# Shaping a nanobody against an NTF2-like domain protein

The target is an NTF2-like N-terminal transpeptidase domain-containing protein from Flavobacteriaceae.

Target sequence: MKDKAKAIIEHFLNTWKSNNFTGMYELTQQTWKSKHSKKQFKKLLTIKGSNPSRLKSFKVTEIKEFMPTVYDADIVLMIGGNRKKVTARLVCETEPYKPSVDGEFGVNPISLIKNLY

Starting nanobody, numbered sequentially along the chain: QVQLVESGGGLVQAGGSLRLSCAASGRTLSTYLVGWFRQAPGKEREFVAAIRVSSGTTYYADSVKGRFTISRDNAKNTVYLQMNSLKPEDTAVYYCAAYDLDDEDRAFGDFGYWGQGTQVTVSS

A model of the two together, with the target as the first chain:
């Protein structure tokens, strides 16, 4: 579980570094994605101006289980010349609204936004 | 929106049992994930158990698996925590919490509604 969560958050952040916002959207939590568009996702990452923020670098400092199927990743991000500390929540799901240990992890974008501003 | 009231805490000898109740009012729990958390003095609050009320799907911390059972009574809008084979390390204030699975403004499992807590003390 923990290793799977780590792989997904690192993939998500590397995809951000590559400015692949469509790819990032595909790595978001299935439940959240079922109610939100790619355009809405890109808008959440737009801190200032009209374009999504660029990620220069990151370091995942800790990954902890919050409860079965739910993990929290503590991350240091470099965005716009600033160091930001965030906590990203990952949920393992087989489909929208179906948390399961047999599913795939997805990143909840609201958890990420909570600490970026 | 939803109010949660815990009951059933108390003093019990090691090896004993208690049943906690979490009664909800204001809204039905049908779209909610309801959880029990506990906090011992000087420690961080930790997850104990949760139930997705609509499906009955349950989740347990490893430390309580096989000893604790979470359940629901939809007619009474109430969630229970049956605690068996209690140990002194189970001593804590137990909190009921709820997360609306339909809440778009919160991350999954970011519990927004909390009861006042009920004390459980397990003597050796």
């Amino acid at each position: 579980m923990k290793d799977k969560a780590k792989a997904i958050i690192e993939h998500f952040l590397n995809t951000w570094k590559s400015n692949n916002f469509t790819g990032m959207y595909e790595l978001t939590q299935q439940t959240w994605k079922s109610k939100h568009s790619k355009k809405q996702f890109k808008k959440l990452l737009t801190i200032k101006g009209s374009n999504p923020s660029r990620l220069k670098s990151f370091k995942v400092t800790e990954i902890k289980e919050f409860m079965p199927t739910v993990y929290d990743a503590d991350i240091v991000l470099m965005i716009g010349g600033n160091r930001k500390k965030v906590t990203a929540r990952l949920v393992c799901e087989t489909e929208p609204y179906k948390p399961s240990v047999d599913g795939e992890f997805g990143v909840n974008p609201i958890s990420l936004i909570k600490n970026l501003y | 929106q939803v109010q949660l009231v815990e009951s059933g805490g108390g003093l019990v000898q090691a090896g004993g049992s208690l049943r906690l109740s979490c009664a909800a009012s204001g809204r039905t729990l049908s779209t909610y994930l309801v959880g029990w958390f506990r906090q011992a003095p000087g420690k961080e609050r930790e997850f104990v158990a949760a139930i997705r009320v609509s499906s009955g799907t349950t989740y347990y911390a490893d430390s309580v698996k096989g000893r604790f059972t979470i359940s629901r009574d939809n007619a009474k809008n109430t969630v229970y925590l049956q605690m068996n084979s209690l140990k002194p390390e189970d001593t804590a204030v137990y909190y009921c919490a709820a997360y609306d699975l339909d809440d778009e403004d919160r991350a999954f499992g970011d519990f927004g509604y909390w009861g006042q807590g009920t004390q459980v003390t397990v003597s050796s």

Every structure and every verdict on binding here comes from prediction, and none has been measured.

## CDR2 and the CDR3 loop

What does the mutation A50S, in the binder's CDR2, do to binding?

Prediction: The mutant comes out far behind the starting design. A50 only grazes target M67, and with serine there the nanobody cannot be placed reliably on the target. A hydroxyl may be unwelcome beside a nonpolar methionine, but so faint a contact hardly explains so large a loss. Alanine stays.

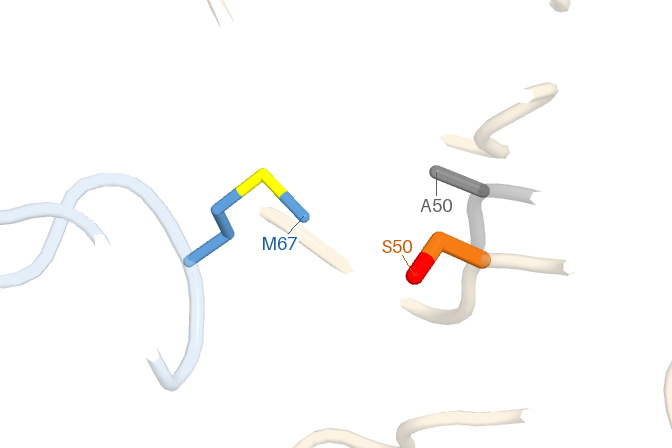
A50S beside target M67, with the old side chain in gray, the new one in orange and the target in blue. Only one of the repeated predictions is pictured each time, with dashes for its possible hydrogen bonds; only those that persist from model to model count as bonds in the text.

How does F108W, which enlarges an aromatic ring in CDR3, fare?

Prediction: Modelled affinity rises, and this mutant becomes the incumbent, the design that the next mutation builds on. F108 lies against target V70, V91 and P99. Tryptophan gives up V70, keeps the other two and reaches target T31 and Y97, while its backbone still hydrogen bonds to target R89. The broader ring probably covers this surface better, although binder A107 loses touch with target N108.

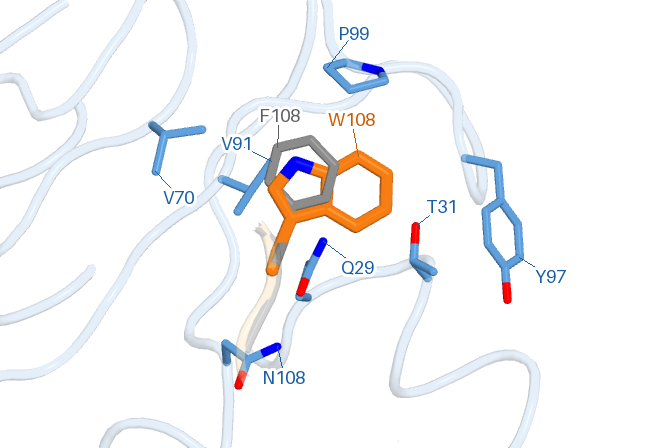
F108W among target T31, V70, V91, Y97 and P99.

What if D105I replaces a CDR3 acid with a branched hydrocarbon?

Prediction: The mutant is expected to bind much worse, and is dropped. Either side chain only brushes target I110, so the differences lie elsewhere. Binder W108 loses target T31 and Y97, and binder A107 moves from target S111 to N108. Isoleucine branches close to the backbone and may bend the loop enough to unseat the tryptophan.

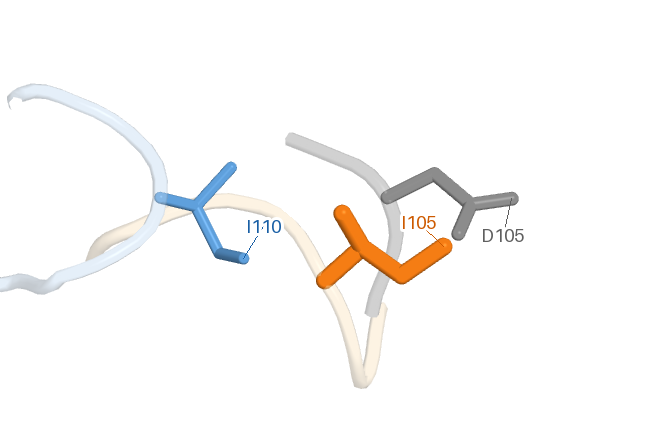
D105I next to target I110.

And what comes of reversing a nearby charge with D102R?

Prediction: The mutation is computed to be advantageous and joins the incumbent. D102 has no lasting contact with the target, and arginine merely skims target K35, itself positively charged. These contacts do not explain the gain.

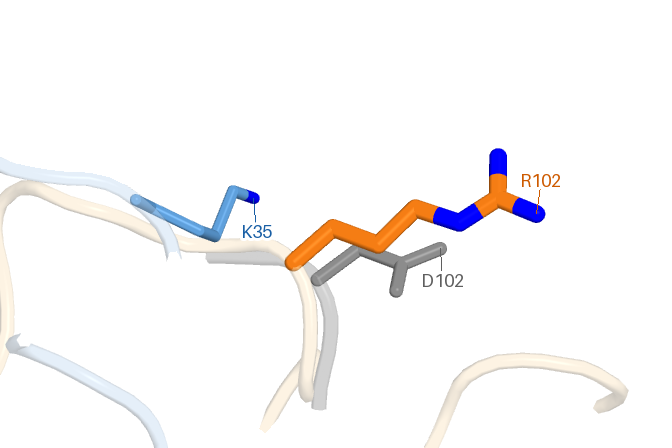
D102R near target K35.

## Position 108 of CDR3

What happens when W108Y puts a different aromatic ring here?

Prediction: Computed affinity falls, so tryptophan stays. Tyrosine behaves much like the original phenylalanine, touching target V70, V91 and P99 and keeping the backbone bond to R89, but missing T31 and Y97. Binder R52 also loses its hydrogen bond to the backbone of target Y97. A hydroxyl seems a poor substitute for a second ring.

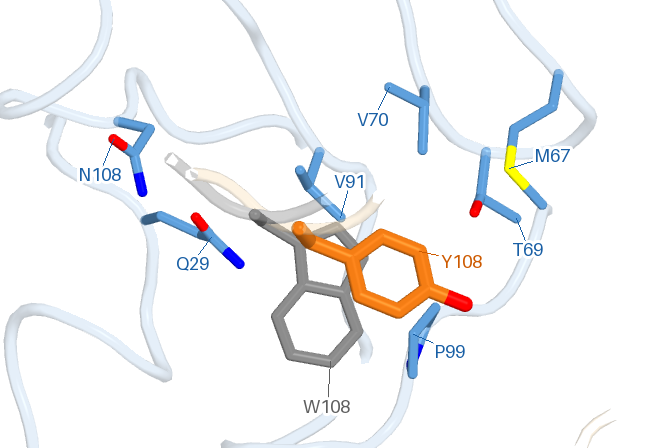
W108Y with target V70, V91 and P99.

How does the site respond to an acid, W108E?

Prediction: Binding is modelled to weaken sharply, and the incumbent stands. Glutamate retains the backbone bond to target R89 but none of the packing against T31, V91, Y97 and P99. It also brings its negative charge close to target E93, so repulsion probably adds to the cost of uncovering a largely nonpolar patch.

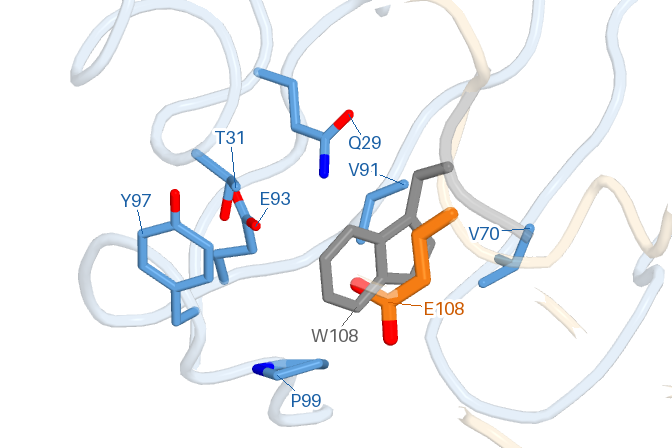
W108E with target T31, V91, E93, Y97 and P99.

What about proline, W108P?

Prediction: The mutation is expected to be severely damaging and is discarded. No trustworthy bound arrangement emerges, so there are no new contacts to read. Proline removes the broad ring that spans target T31, V91, Y97 and P99, and it constrains a backbone that bonds to target R89. Either could matter.

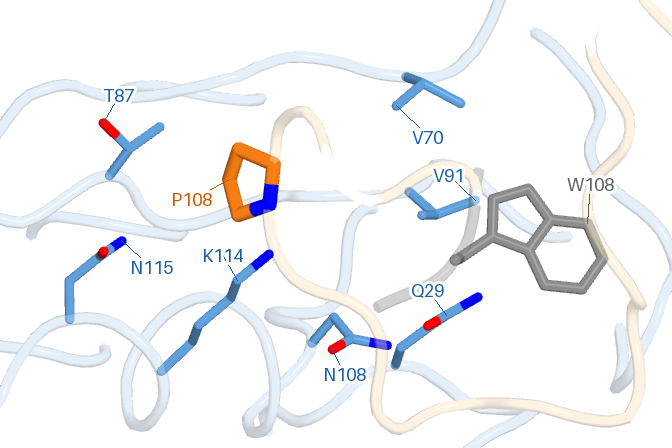
W108P laid onto the incumbent's pose, near target Q29, V70, V91 and N108.

## Polar contacts in CDR2 and CDR3

Where does the double mutant Y59Q/D105A land?

Prediction: It comes out ahead, and both mutations pass into the incumbent. In CDR2, Y59 rests on target M67 and P68. Glutamine sits against P68 and T69 instead, and hydrogen bonds to both the backbone and the side chain of target T69. A105, like the aspartate before it, only grazes target I110. The new bonds are a plausible source of the gain, but neither mutation is tested alone.

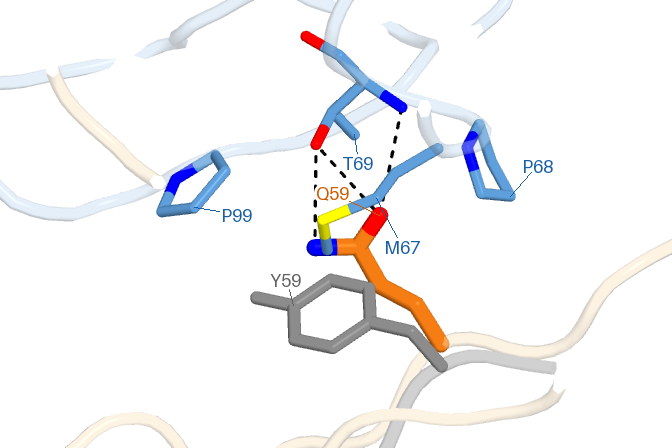
Y59Q beside target M67, P68, T69 and P99.

What do two leucines, Q59L/G109L, bring?

Prediction: Modelled affinity falls steeply, and neither is kept. L59 still touches target P68, but its side chain cannot hydrogen bond and it loses T69. L109 preserves glycine's backbone bond to target R89, yet neighbouring binder W108 loses its own. Missing bonds in CDR2 and a crowded CDR3 backbone could each contribute.

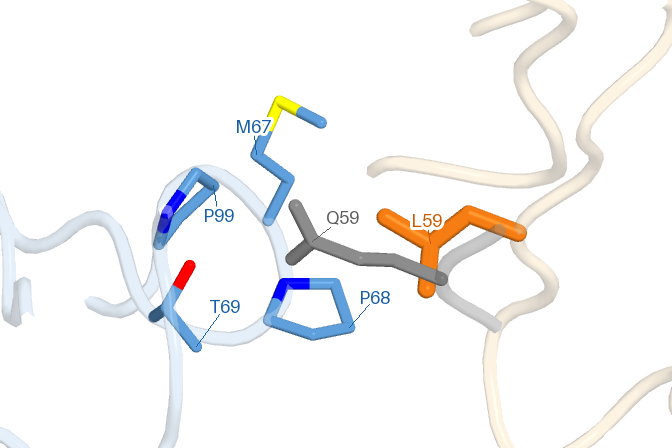
Q59L with target M67, P68, T69 and P99.

How does a neutral amide do in place of the tryptophan, as W108Q?

Prediction: This mutant finishes far behind the incumbent. Glutamine reaches target Q29, T31 and V91, as the incumbent's tryptophan does, but loses Y97, P99 and the backbone bond to R89. Binder L101 picks up target P99, apparently without making up the difference. Covering only part of the patch seems insufficient, even with no charge to repel.

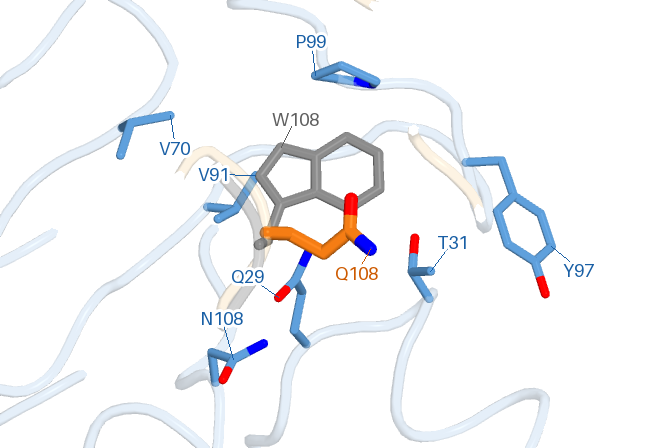
W108Q among target Q29, T31, V91, Y97 and P99.

What follows from shortening two CDR3 residues with E104T/F111G?

Prediction: The pair is computed to weaken binding greatly and is set aside. In the incumbent, E104 forms a salt bridge with target K35, and F111 lies against target F66. The mutant lacks both the charge and the ring, and finds no dependable position on the target. The blame cannot be divided between the two mutations.

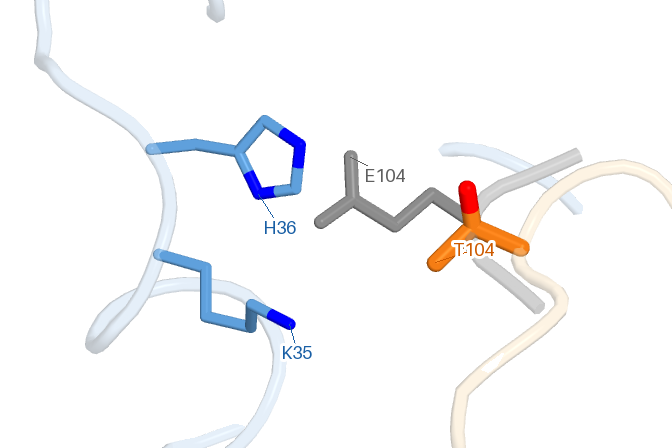
E104T laid onto the incumbent's pose, beside target K35 and H36.

What if R52I trades a CDR2 charge for a hydrocarbon?

Prediction: The mutant is expected to bind better and takes over as incumbent. Arginine's hydrogen bond to the backbone of target Y97 gives way to isoleucine packing against target P99. Binder L101 now settles on target Y97, and binder E104 gains a hydrogen bond to target H36. A compact nonpolar side chain suits a proline ring, and may also leave CDR3 room to fit more closely.

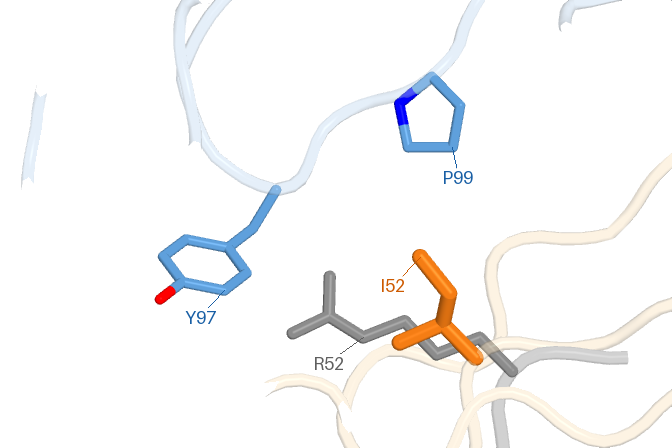
R52I next to target Y97 and P99.

## CDR3 and the target's charged and aromatic residues

What is the effect of D110P in CDR3?

Prediction: Computed affinity falls a long way, and aspartate stays. D110 makes a salt bridge with target K114, whereas the proline mutant yields no reliable complex. Besides removing the charge, proline may distort the adjoining binder backbone at 108 and 109, which holds target R89.

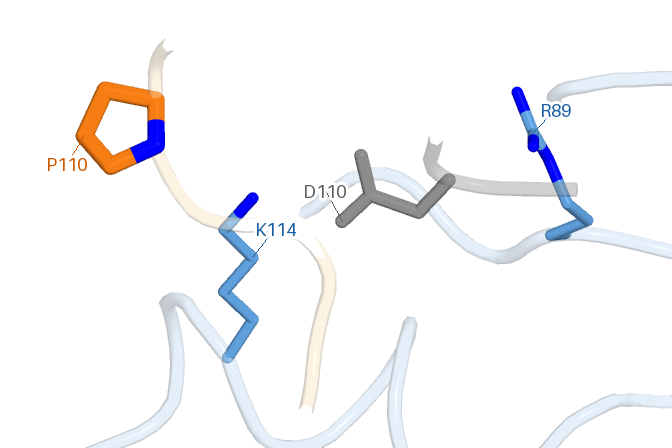
D110P laid onto the incumbent's pose, near target R89 and K114.

How about the opposite charge there, D110R?

Prediction: The mutant is modelled to bind worse than the incumbent, though the loss is smaller than with proline. The salt bridge to target K114 disappears, and arginine ends up near another positive charge, target R89. Binder E104 also loses its bond to target H36. An acid seems the natural partner for this basic region, and D110 is retained.

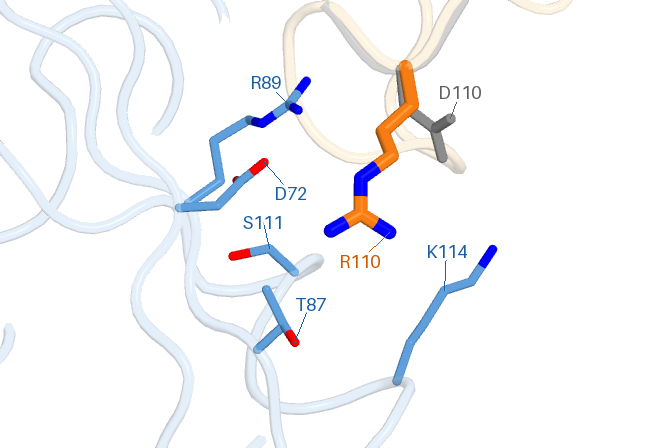
D110R with target D72, R89, S111 and K114.

What does arginine do two residues earlier, as W108R?

Prediction: Expected affinity drops heavily, and the mutation is rejected. Arginine finds a salt bridge with target D74, but abandons all of tryptophan's packing and the backbone bond to target R89. The nanobody shifts, breaking the bonds from binder Q59 to the backbone of target T69 and from binder E104 to target H36. The ion pair and new contacts elsewhere, such as binder L33 on target M67, apparently cannot repay those losses.

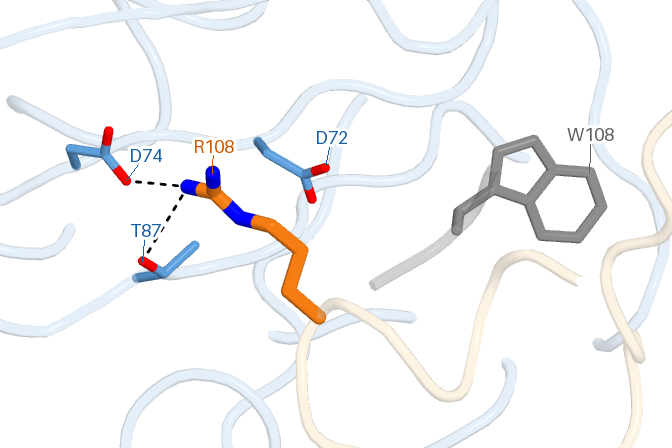
W108R near target D72, D74 and T87, with the old binder laid onto the new pose.

How does E104Y, an aromatic ring in place of an acid, turn out?

Prediction: It is computed to be highly damaging, so glutamate remains. Tyrosine lies along target K35 and H36 and hydrogen bonds to target Y97, but gives up the salt bridge to K35 and the hydrogen bond to H36. This suggests that matching the lysine's charge matters more here than adding contact surface.

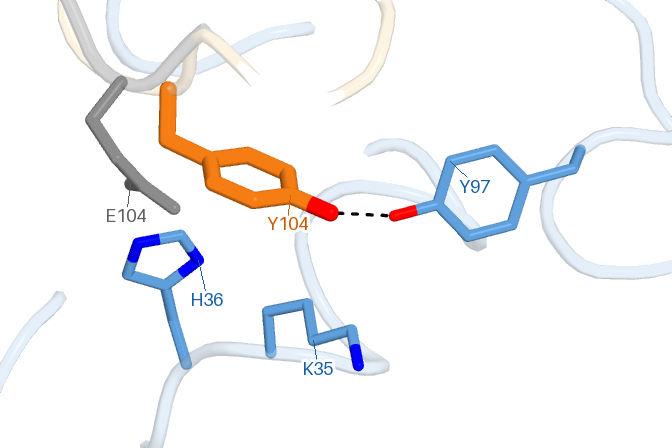
E104Y beside target K35, H36 and Y97.

What happens when F111L swaps one nonpolar side chain for another?

Prediction: The mutant comes out far behind and is not kept. Phenylalanine rests against target F66, while leucine holds no steady contact at all. The nanobody moves, and binder Q59 loses its bond to the backbone of target T69, binder E104 loses target H36, and binder W108 loses target Q29. The meeting of the two phenylalanine rings may help orient the whole binder.

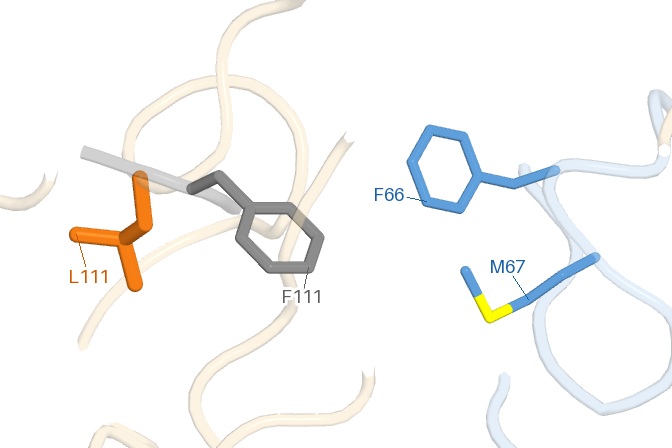
F111L near target F66 and M67.

And what of lengthening one CDR3 side chain and branching another, in D103E/A107V?

Prediction: Binding is expected to weaken, leaving the incumbent in place. D103 just brushes target K35, and glutamate makes no stable contact. V107 keeps alanine's contact with target S111 and adds R89 and I110, but binder W108 loses target Y97 and binder E104 its bond to target H36. The extra bulk may nudge the loop off more useful contacts, though neither mutation can be singled out.

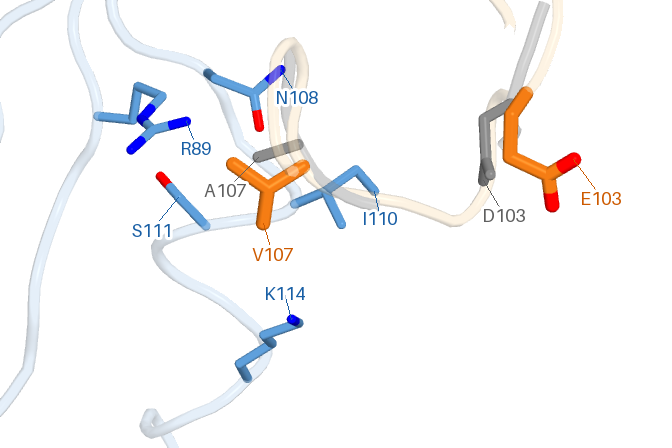
D103E/A107V with target R89, N108, I110, S111 and K114.

## The whole interface

The best design carries R52I/Y59Q/D102R/D105A/F108W. It is predicted to bind far better than the starting nanobody, and its interface is modelled with confidence.

Final sequence: QVQLVESGGGLVQAGGSLRLSCAASGRTLSTYLVGWFRQAPGKEREFVAAIIVSSGTTQYADSVKGRFTISRDNAKNTVYLQMNSLKPEDTAVYYCAAYDLRDEARAWGDFGYWGQGTQVTVSS

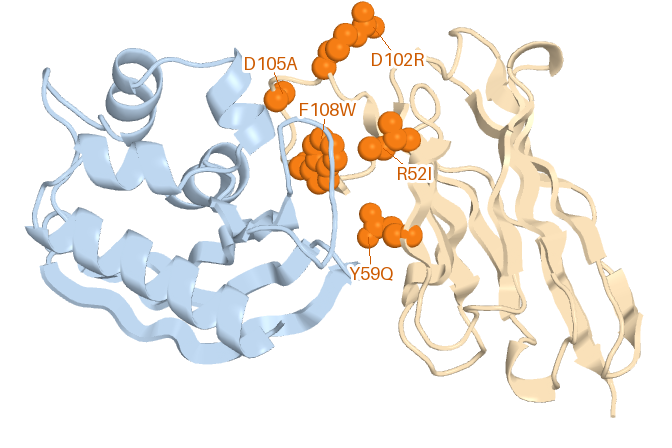
The final complex, with the target in pale blue, the binder in pale orange and the side chains that differ from the start as orange spheres.

The predictions favor a binder built around two aromatic residues in CDR3. Tryptophan at 108 spans target Q29, T31, V91, Y97 and P99, and outperforms the smaller rings, both charges, glutamine and proline. Phenylalanine at 111 meets target F66, where leucine does not suffice. Framework F37 and F47, never varied, cover target F66, M67 and P68.

Around these, the predictions favor acids at binder 104 and 110, facing target K35 and K114, and a backbone at 108 and 109 that can bond to target R89. In CDR2 they favor alanine over serine at 50, and nonpolar isoleucine at 52 against target P99. Glutamine at 59, bonding to target T69, is favored together with alanine at 105. Arginine at 102 helps for reasons the contacts leave open.

The changes to avoid, by these predictions, are proline at binder 108 or 110, isoleucine at 105, and charges placed beside like charges at target E93 or R89. New contacts also deserve caution when they cost the binder its aromatic packing or its salt bridges.